# Nanobody variants against a Chloroflexota histidine phosphatase family protein

The starting design is a nanobody that sits against its target, a histidine phosphatase family protein from Chloroflexota, using all three CDRs and part of its framework.

Target: MLKVKIKKDIFEHMLEELYLIRHAAPDRSIKTPYNIHPGPPLTSDGRQEALQTAVWLQDRGIEHLFASPFERTRETADIIVDWLAMPFTYINTLREGAPGETMDQIRARMAGLFAQLDNGLLRRVVLISHGAPIRALLQHTTQDRIDLSTHNYDSGNNTPTSGVWHGIRDVTSWSWELAFHPVRELV

Starting nanobody: EVQLVESGGGVVQPGGSLRLSCAASGFTIDDSFTYWYRQAAGIERELIASIGVGDVPAYVDSVKGRFTISRDNSENTMYLQMNSLRAEDTGLYYCATLLFDGGSSTMVWGQGTLVTVSS

The two are predicted to dock like this:
């Protein structure tokens, strides 16, 4: 019997940090369905939010950025990538919840993407996505222990527009902080 | 059924080149991350290169600049171009991918192809 030492041959996890970013403020005056590609574009205020996020991300050793193909996430990614001088890749998995897609289905695809990244060679990765996929990943990586009850933006989203959840690997789980939230004048 | 079949291994002198192929069936490589590992005698299997969605490659330091991972989506095949080979590159080379079943993941391996670098 020749056995491969699978348990000892299982790769060490290189993924150390994740930055989960919700798209910046979309133009809500455009009558385009949010959950059908491409969705609405950003407002000028949204573009300013994205620039604040780009500045905050500078010099953090980010190796690659992946983005949802929706227009609002594409525009957010464009601003960030231009500032950081790096390319980005579209991944359909980061897309908004589709009509009829359940939260369990969203979580399944986000868990799959996480496993692929966690098995890879990238250490610090940015994911630009939408509220529901981000929530799913926060819940998956913490085995549903993360407390999101104090995070309520846009009347129900757990992530503010252009906000950044910063995650760091913690032994058997992940530790998350909403590390950046673009400054707003309103109360 | 997901399957991966490696080919292209052989004996080569130091400084030489080889191209490894990994033919995939049962899934589309364009939709997934796929990996190259190597295992030298008496050493644990190590991840050396990966290629993700959108052809995003990544490498360990020991092979950067010498190895190039790529894929041909029309042939559903991944490649590892190995240049400037060294004796320490000798080993069994595997391609791999992750399968997902809703709540768990399983690594699927090819059978491996042997690369021997010797004078």

With each chain numbered sequentially, CDR1 residues F33 and Y35 meet a target helix at Q116, L117 and N119, while CDR3 residues L98 and F100 cover its G112, A115 and Q116. In CDR2, V53 rests on target I91 and V56 on target H64. Binder L47 and A58 lie against the target's G120–L122 loop, and binder Y37, M107 and W109 gather around target F11. All structures and outcomes here are computed predictions, with no laboratory measurement behind them.

1. Predicted affinity after S105→W stands about level with that of the starting design. This CDR3 serine only grazes target A115. The tryptophan settles on target G112, but the pose shifts and binder F100 loses its own contact there, so one contact may simply replace another. S105 stays.

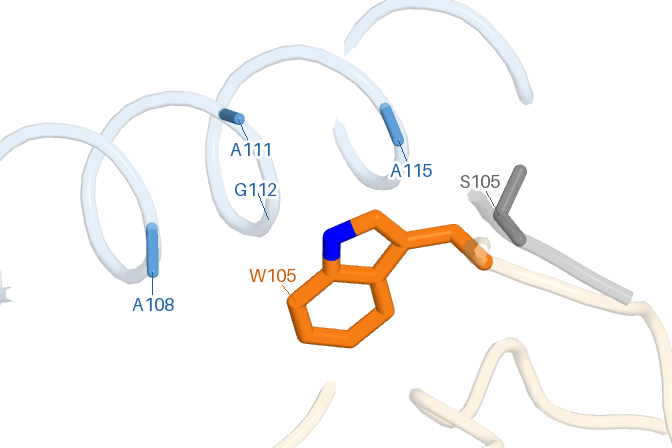
S105→W beside target A108, A111, G112 and A115, with the old side chain gray, the new one orange and target residues blue. In every panel, a dashed line is a polar contact in that particular model; the description keeps to bonds found in a majority of the models.

2. L98→Y/F100→L greatly weakens predicted binding. The original CDR3 pair covers the target helix from G112 to Q116, and the variant cannot be placed reliably. Tyrosine may be too bulky against target A115, but this step does not separate the mutations, and both are dropped.

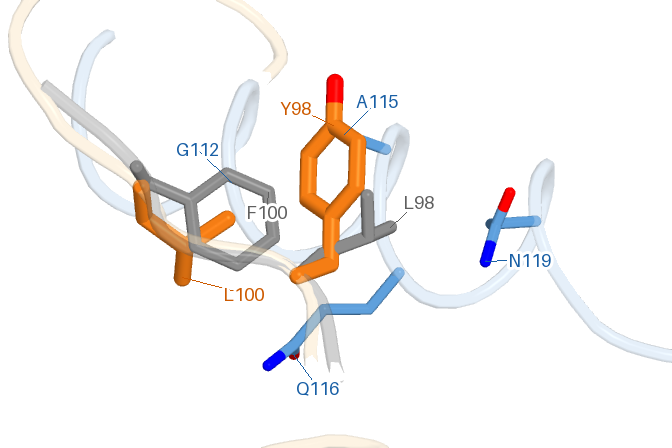
L98→Y/F100→L with target G112, A115, Q116 and N119.

3. Y35→P/A58→K is predicted to be strongly affinity-lowering. Binder Y35 hydrogen-bonds to the backbone of target Q116, and binder A58 nestles against target L121 and L122. The variant has no dependable pose and is set aside. Proline cannot make that bond, and lysine brings a charge toward two leucines, so either could be responsible.

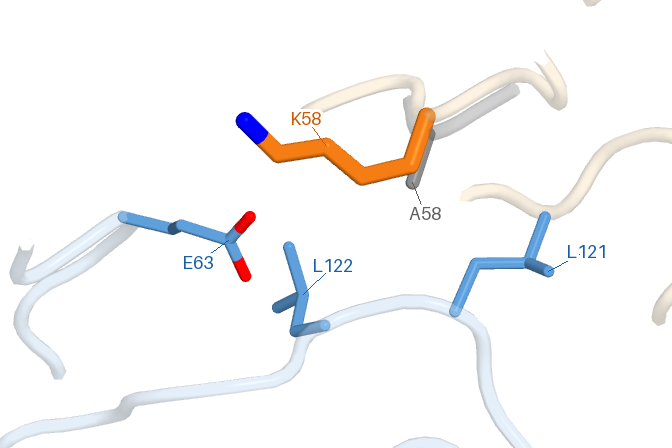
A58→K near target E63, L121 and L122, with the variant laid onto the earlier design's pose.

4. For S32→N, the computed verdict is roughly neutral for binding. The CDR1 serine brushes target Q116, whereas asparagine hydrogen-bonds to it, and binder V56 picks up target F66. The new bond may only repay the cost of taking polar groups out of water. The starting design remains the best so far.

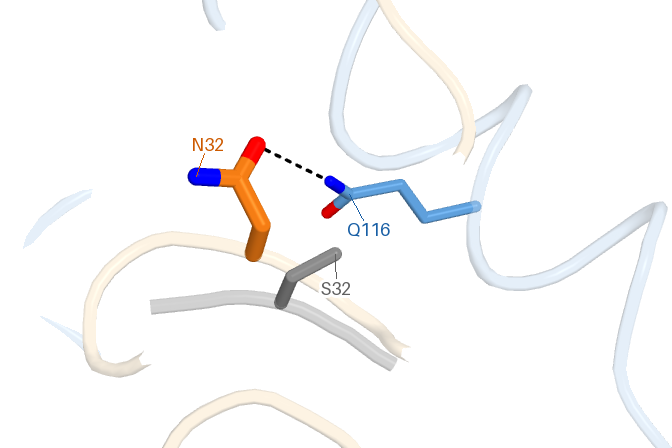
S32→N beside target Q116.

5. Y59→M/M107→K produces tighter predicted binding than the best design so far. In CDR3, position 107 trades methionine's packing against target F11 for a lysine hydrogen bond to target N119. In CDR2, position 59 skims target L121 with either side chain. The hydrogen bond is the visible difference, but this step cannot assign the credit. Both mutations are carried forward.

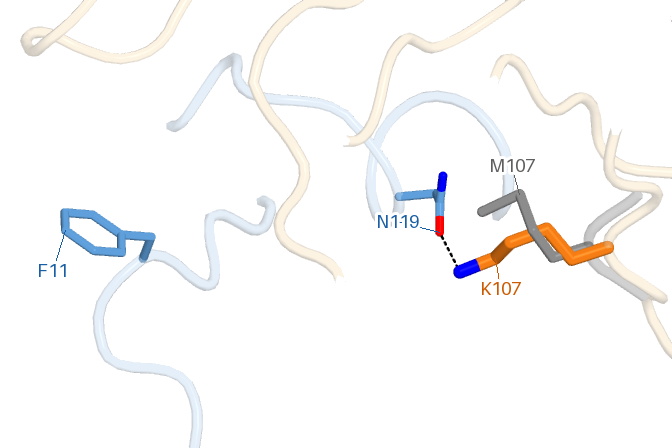
M107→K with target F11 and N119.

6. Between the best design so far and its L98→Q variant, the better predicted binder is the former, by a wide margin. The leucine lies against target A115, Q116 and N119, and with glutamine no convincing pose emerges. The two are similar in size, which suggests that this patch of helix needs a nonpolar partner. L98 stays.

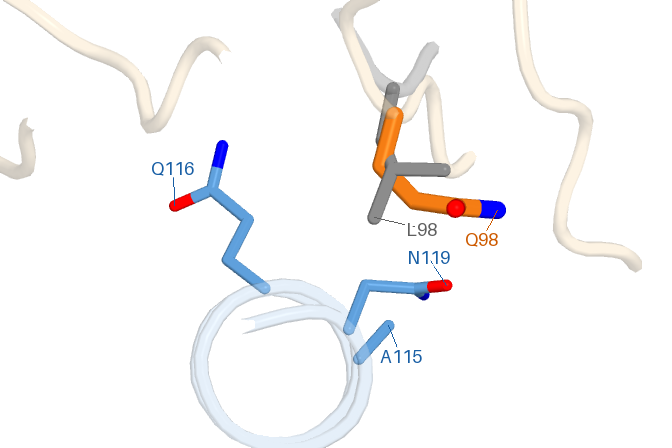
L98→Q with target A115, Q116 and N119.

7. Modelled affinity after F100→V stands above that of the best design so far. In this background the phenylalanine rests only on target G112. Valine reaches both G112 and Q116, and binder F33 gains target L113. A smaller side chain plausibly lets the nanobody seat more closely on the helix. V100 is kept.

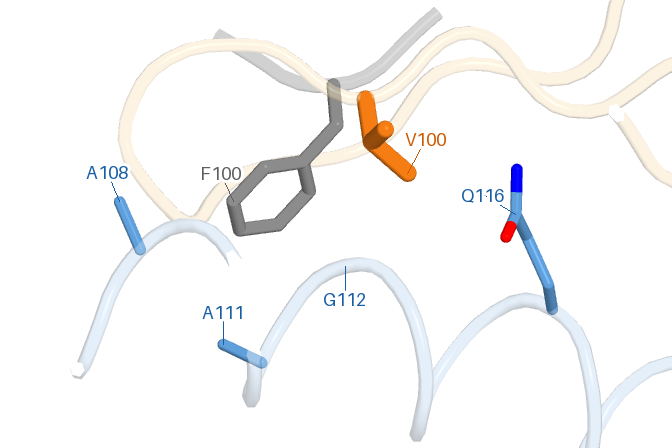
F100→V with target A108, A111, G112 and Q116.

8. L98→F/S105→E sharply weakens computed binding. Phenylalanine retains the leucine's contacts with target A115 and Q116, adding N119 and a backbone hydrogen bond to Q116, while glutamate makes fuller contact with A115 than serine does. Elsewhere, however, binder F33 loses target L113, binder Y37 its hydrogen bond to target N119, and binder V56 its contact with target F66. The local gains seem to cost the wider fit, though either mutation could be the cause. Neither is kept.

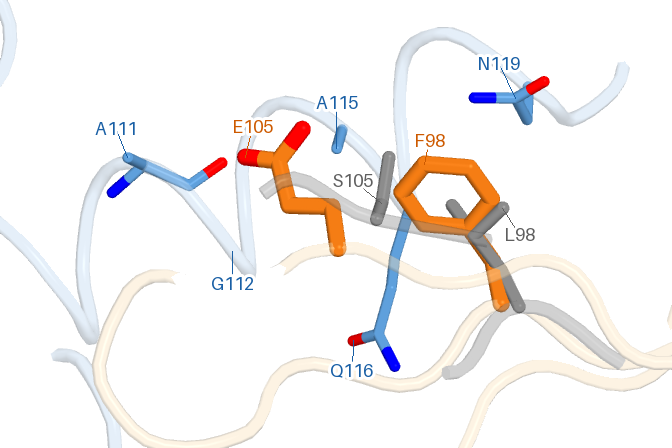
L98→F/S105→E with target A111, G112, A115, Q116 and N119.

9. A58→L/G102→V is modelled as strongly affinity-lowering. Leucine meets target L121 and L122 just as alanine does, while in CDR3 the valine gives up glycine's faint contact with target A108. The pose moves, binder F33 leaves target L113 and L117, and binder Y35 loses its bond to the target Q116 backbone. Bulk at 58 could lever the surfaces apart, or valine could reshape the loop. The pair is dropped.

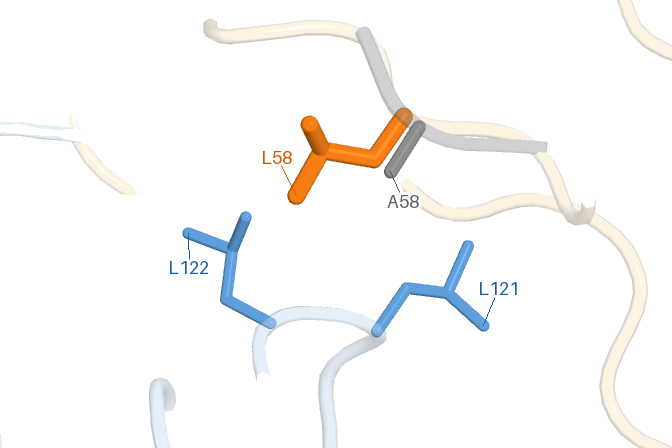
A58→L with target L121 and L122.

10. The prediction for F33→K/V53→Q is severely destabilizing for binding. Binder F33 lies across target L113, Q116 and L117, and binder V53 leans on target I91. Offering a charge and an amide to this largely hydrophobic surface probably explains why no reliable pose is found, although their separate shares are unknown. Both original residues stay.

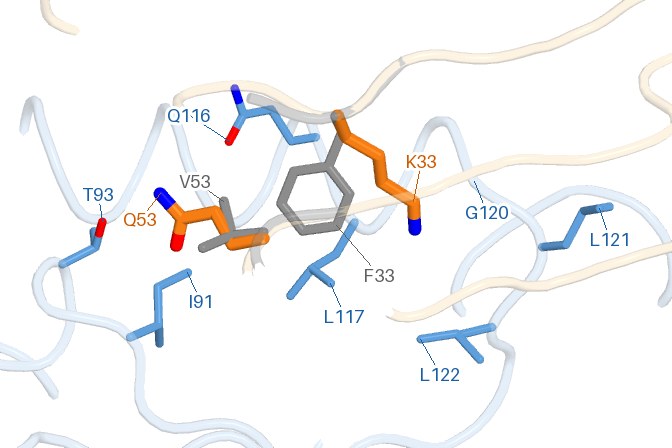
F33→K/V53→Q near target I91, Q116, L117 and L121, with the variant laid onto the earlier design's pose.

11. Y35→R produces much looser predicted binding than the best design so far. Tyrosine bonds to the target Q116 backbone while lying against target N119 and G120. The arginine variant cannot be placed with confidence and is dropped. Arginine can donate hydrogen bonds, but its flexible, charged chain is presumably a poor substitute for the ring.

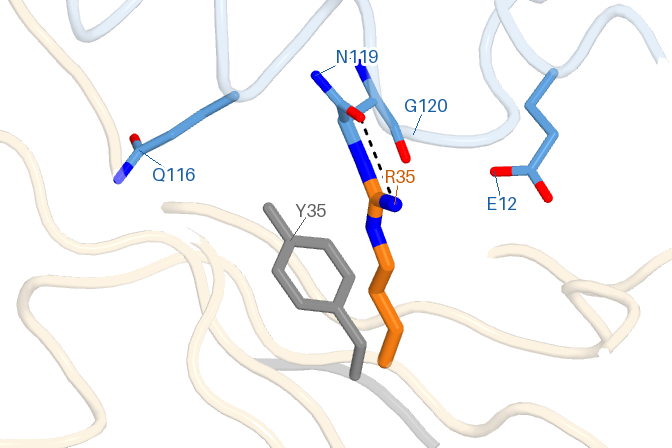
Y35→R with target E12, Q116, N119 and G120.

12. Between the best design so far and its L99→D variant, the better predicted binder is the variant. Neither side chain at this CDR3 position makes lasting contact with the target, so the contacts do not explain the gain. An effect on loop shape is one possibility. D99 is carried forward.

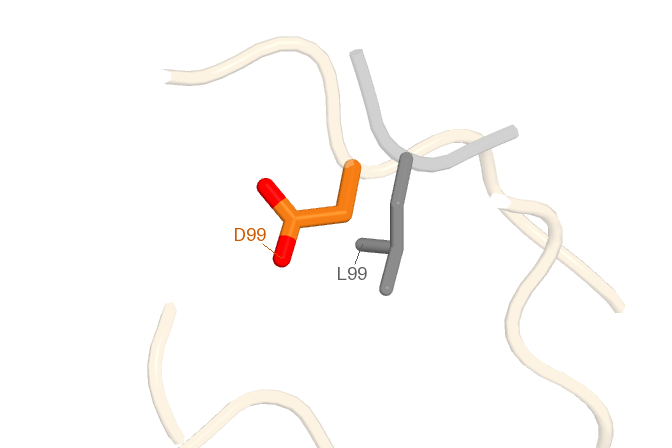
L99→D, with no target residue close enough to be drawn.

13. Expected affinity after M59→Y stands far below that of the best design so far. Both side chains only graze target L121, leaving no evident structural explanation. The reversion does isolate one of the mutations from step 5, showing that methionine matters to the prediction in the present background. M59 stays.

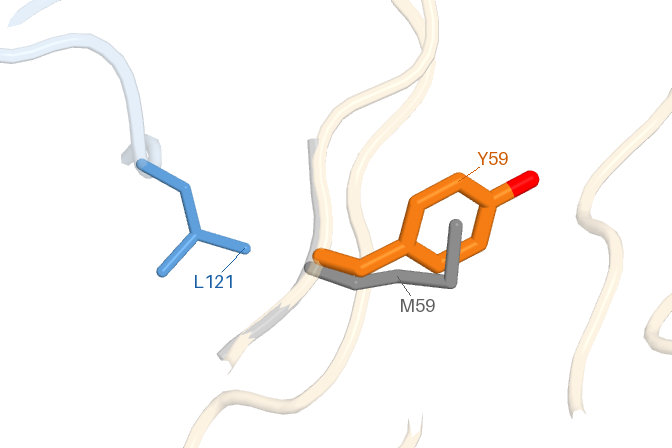
M59→Y beside target L121.

14. Y35→N greatly weakens modelled binding. Asparagine bonds to the backbone of target N119 in place of Q116, and the ring's packing on N119 and G120 disappears. Binder F33 also loses target I91 and L113, and binder Y37 its bond to target N119. A hydrogen bond alone apparently cannot replace the tyrosine, which is retained.

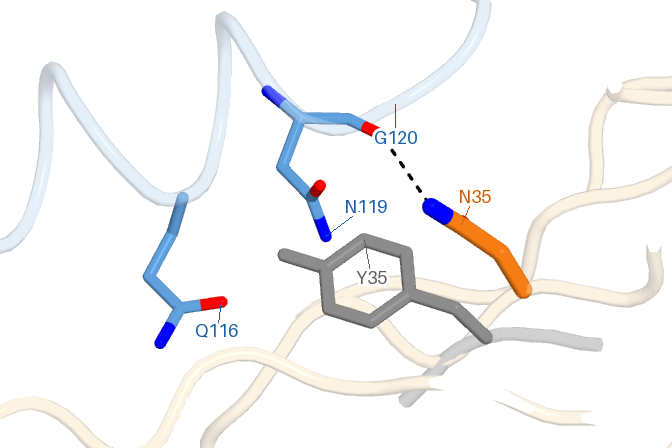
Y35→N with target Q116, N119 and G120.

15. Y35→A comes out as strongly affinity-lowering in the prediction. Alanine keeps neither the tyrosine's bond nor its packing. Binder F33 exchanges target I91, L113 and L117 for N119 and G120, as though moving into the vacancy, and binder V53 gains a backbone hydrogen bond to target Q116. These new contacts seem not to repay the losses, and the mutation is dropped.

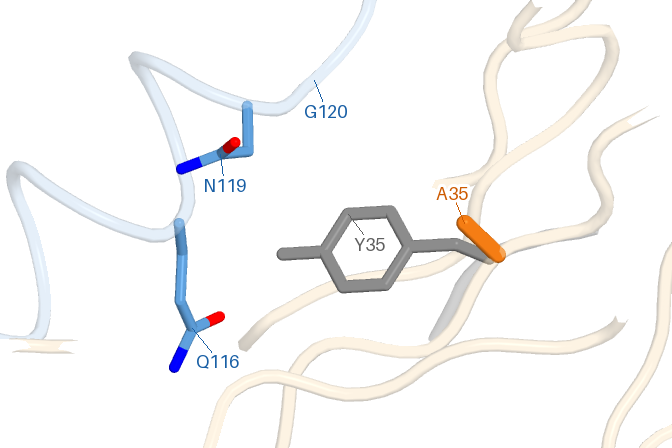
Y35→A with target Q116, N119 and G120.

16. For V53→I/V100→F, the computed verdict is strongly destabilizing for binding. Position 53 still meets target I91, and position 100 still meets target G112 and Q116. Binder F33 gains a backbone hydrogen bond to target Q116 but loses I91 and L113. Extra bulk may hold it off that patch, consistent with step 7, though the isoleucine's share is unresolved. Neither mutation is kept.

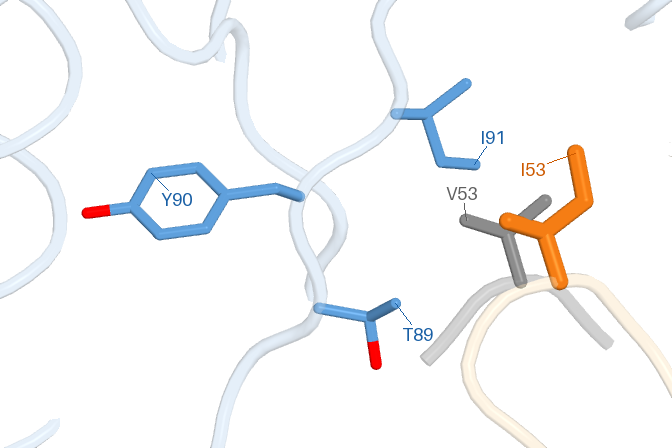
V53→I with target T89, Y90 and I91.

The best design overall carries Y59→M/L99→D/F100→V/M107→K. It has a confidently modelled interface and is predicted to bind far better than the start.

Final nanobody: EVQLVESGGGVVQPGGSLRLSCAASGFTIDDSFTYWYRQAAGIERELIASIGVGDVPAMVDSVKGRFTISRDNSENTMYLQMNSLRAEDTGLYYCATLDVDGGSSTKVWGQGTLVTVSS

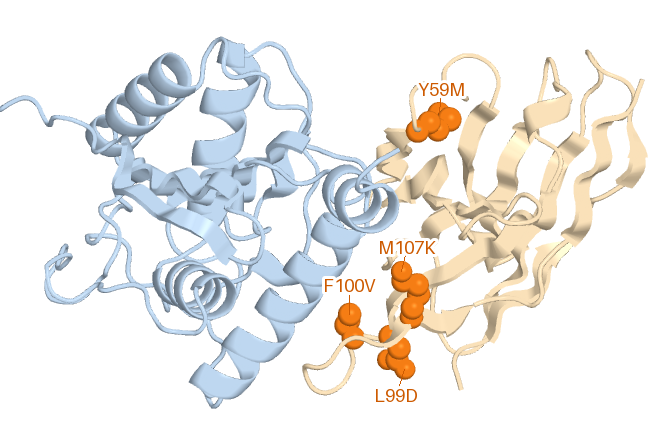
The whole final complex, with the target pale blue, the binder pale orange and side chains that differ from the start as orange spheres.

Against this target, the predictions favor a close, mostly nonpolar fit along the G112–N119 helix and the neighboring loops. Two binder aromatics are central: F33 spans target I91, L113, Q116 and L117, and Y35 combines ring packing with a bond to the Q116 backbone. Around them, modest aliphatic side chains do best, with L98 and V100 on the helix, V53 on target I91 and A58 on target L121, although 53 and 58 are tested only in paired mutations. Binder Y37 and K107 supply hydrogen bonds to target N119, and binder M59 and D99 are favored for reasons the contacts do not reveal.

The predictions argue against replacing binder Y35, making 98 polar or returning to an aromatic at 59 or 100. Less directly, they disfavor charge at 33 or 58, polarity at 53, and added bulk at 53, 58 or 98. An extra local contact is not enough by itself, and the favored designs keep F33 and Y35 seated on the target.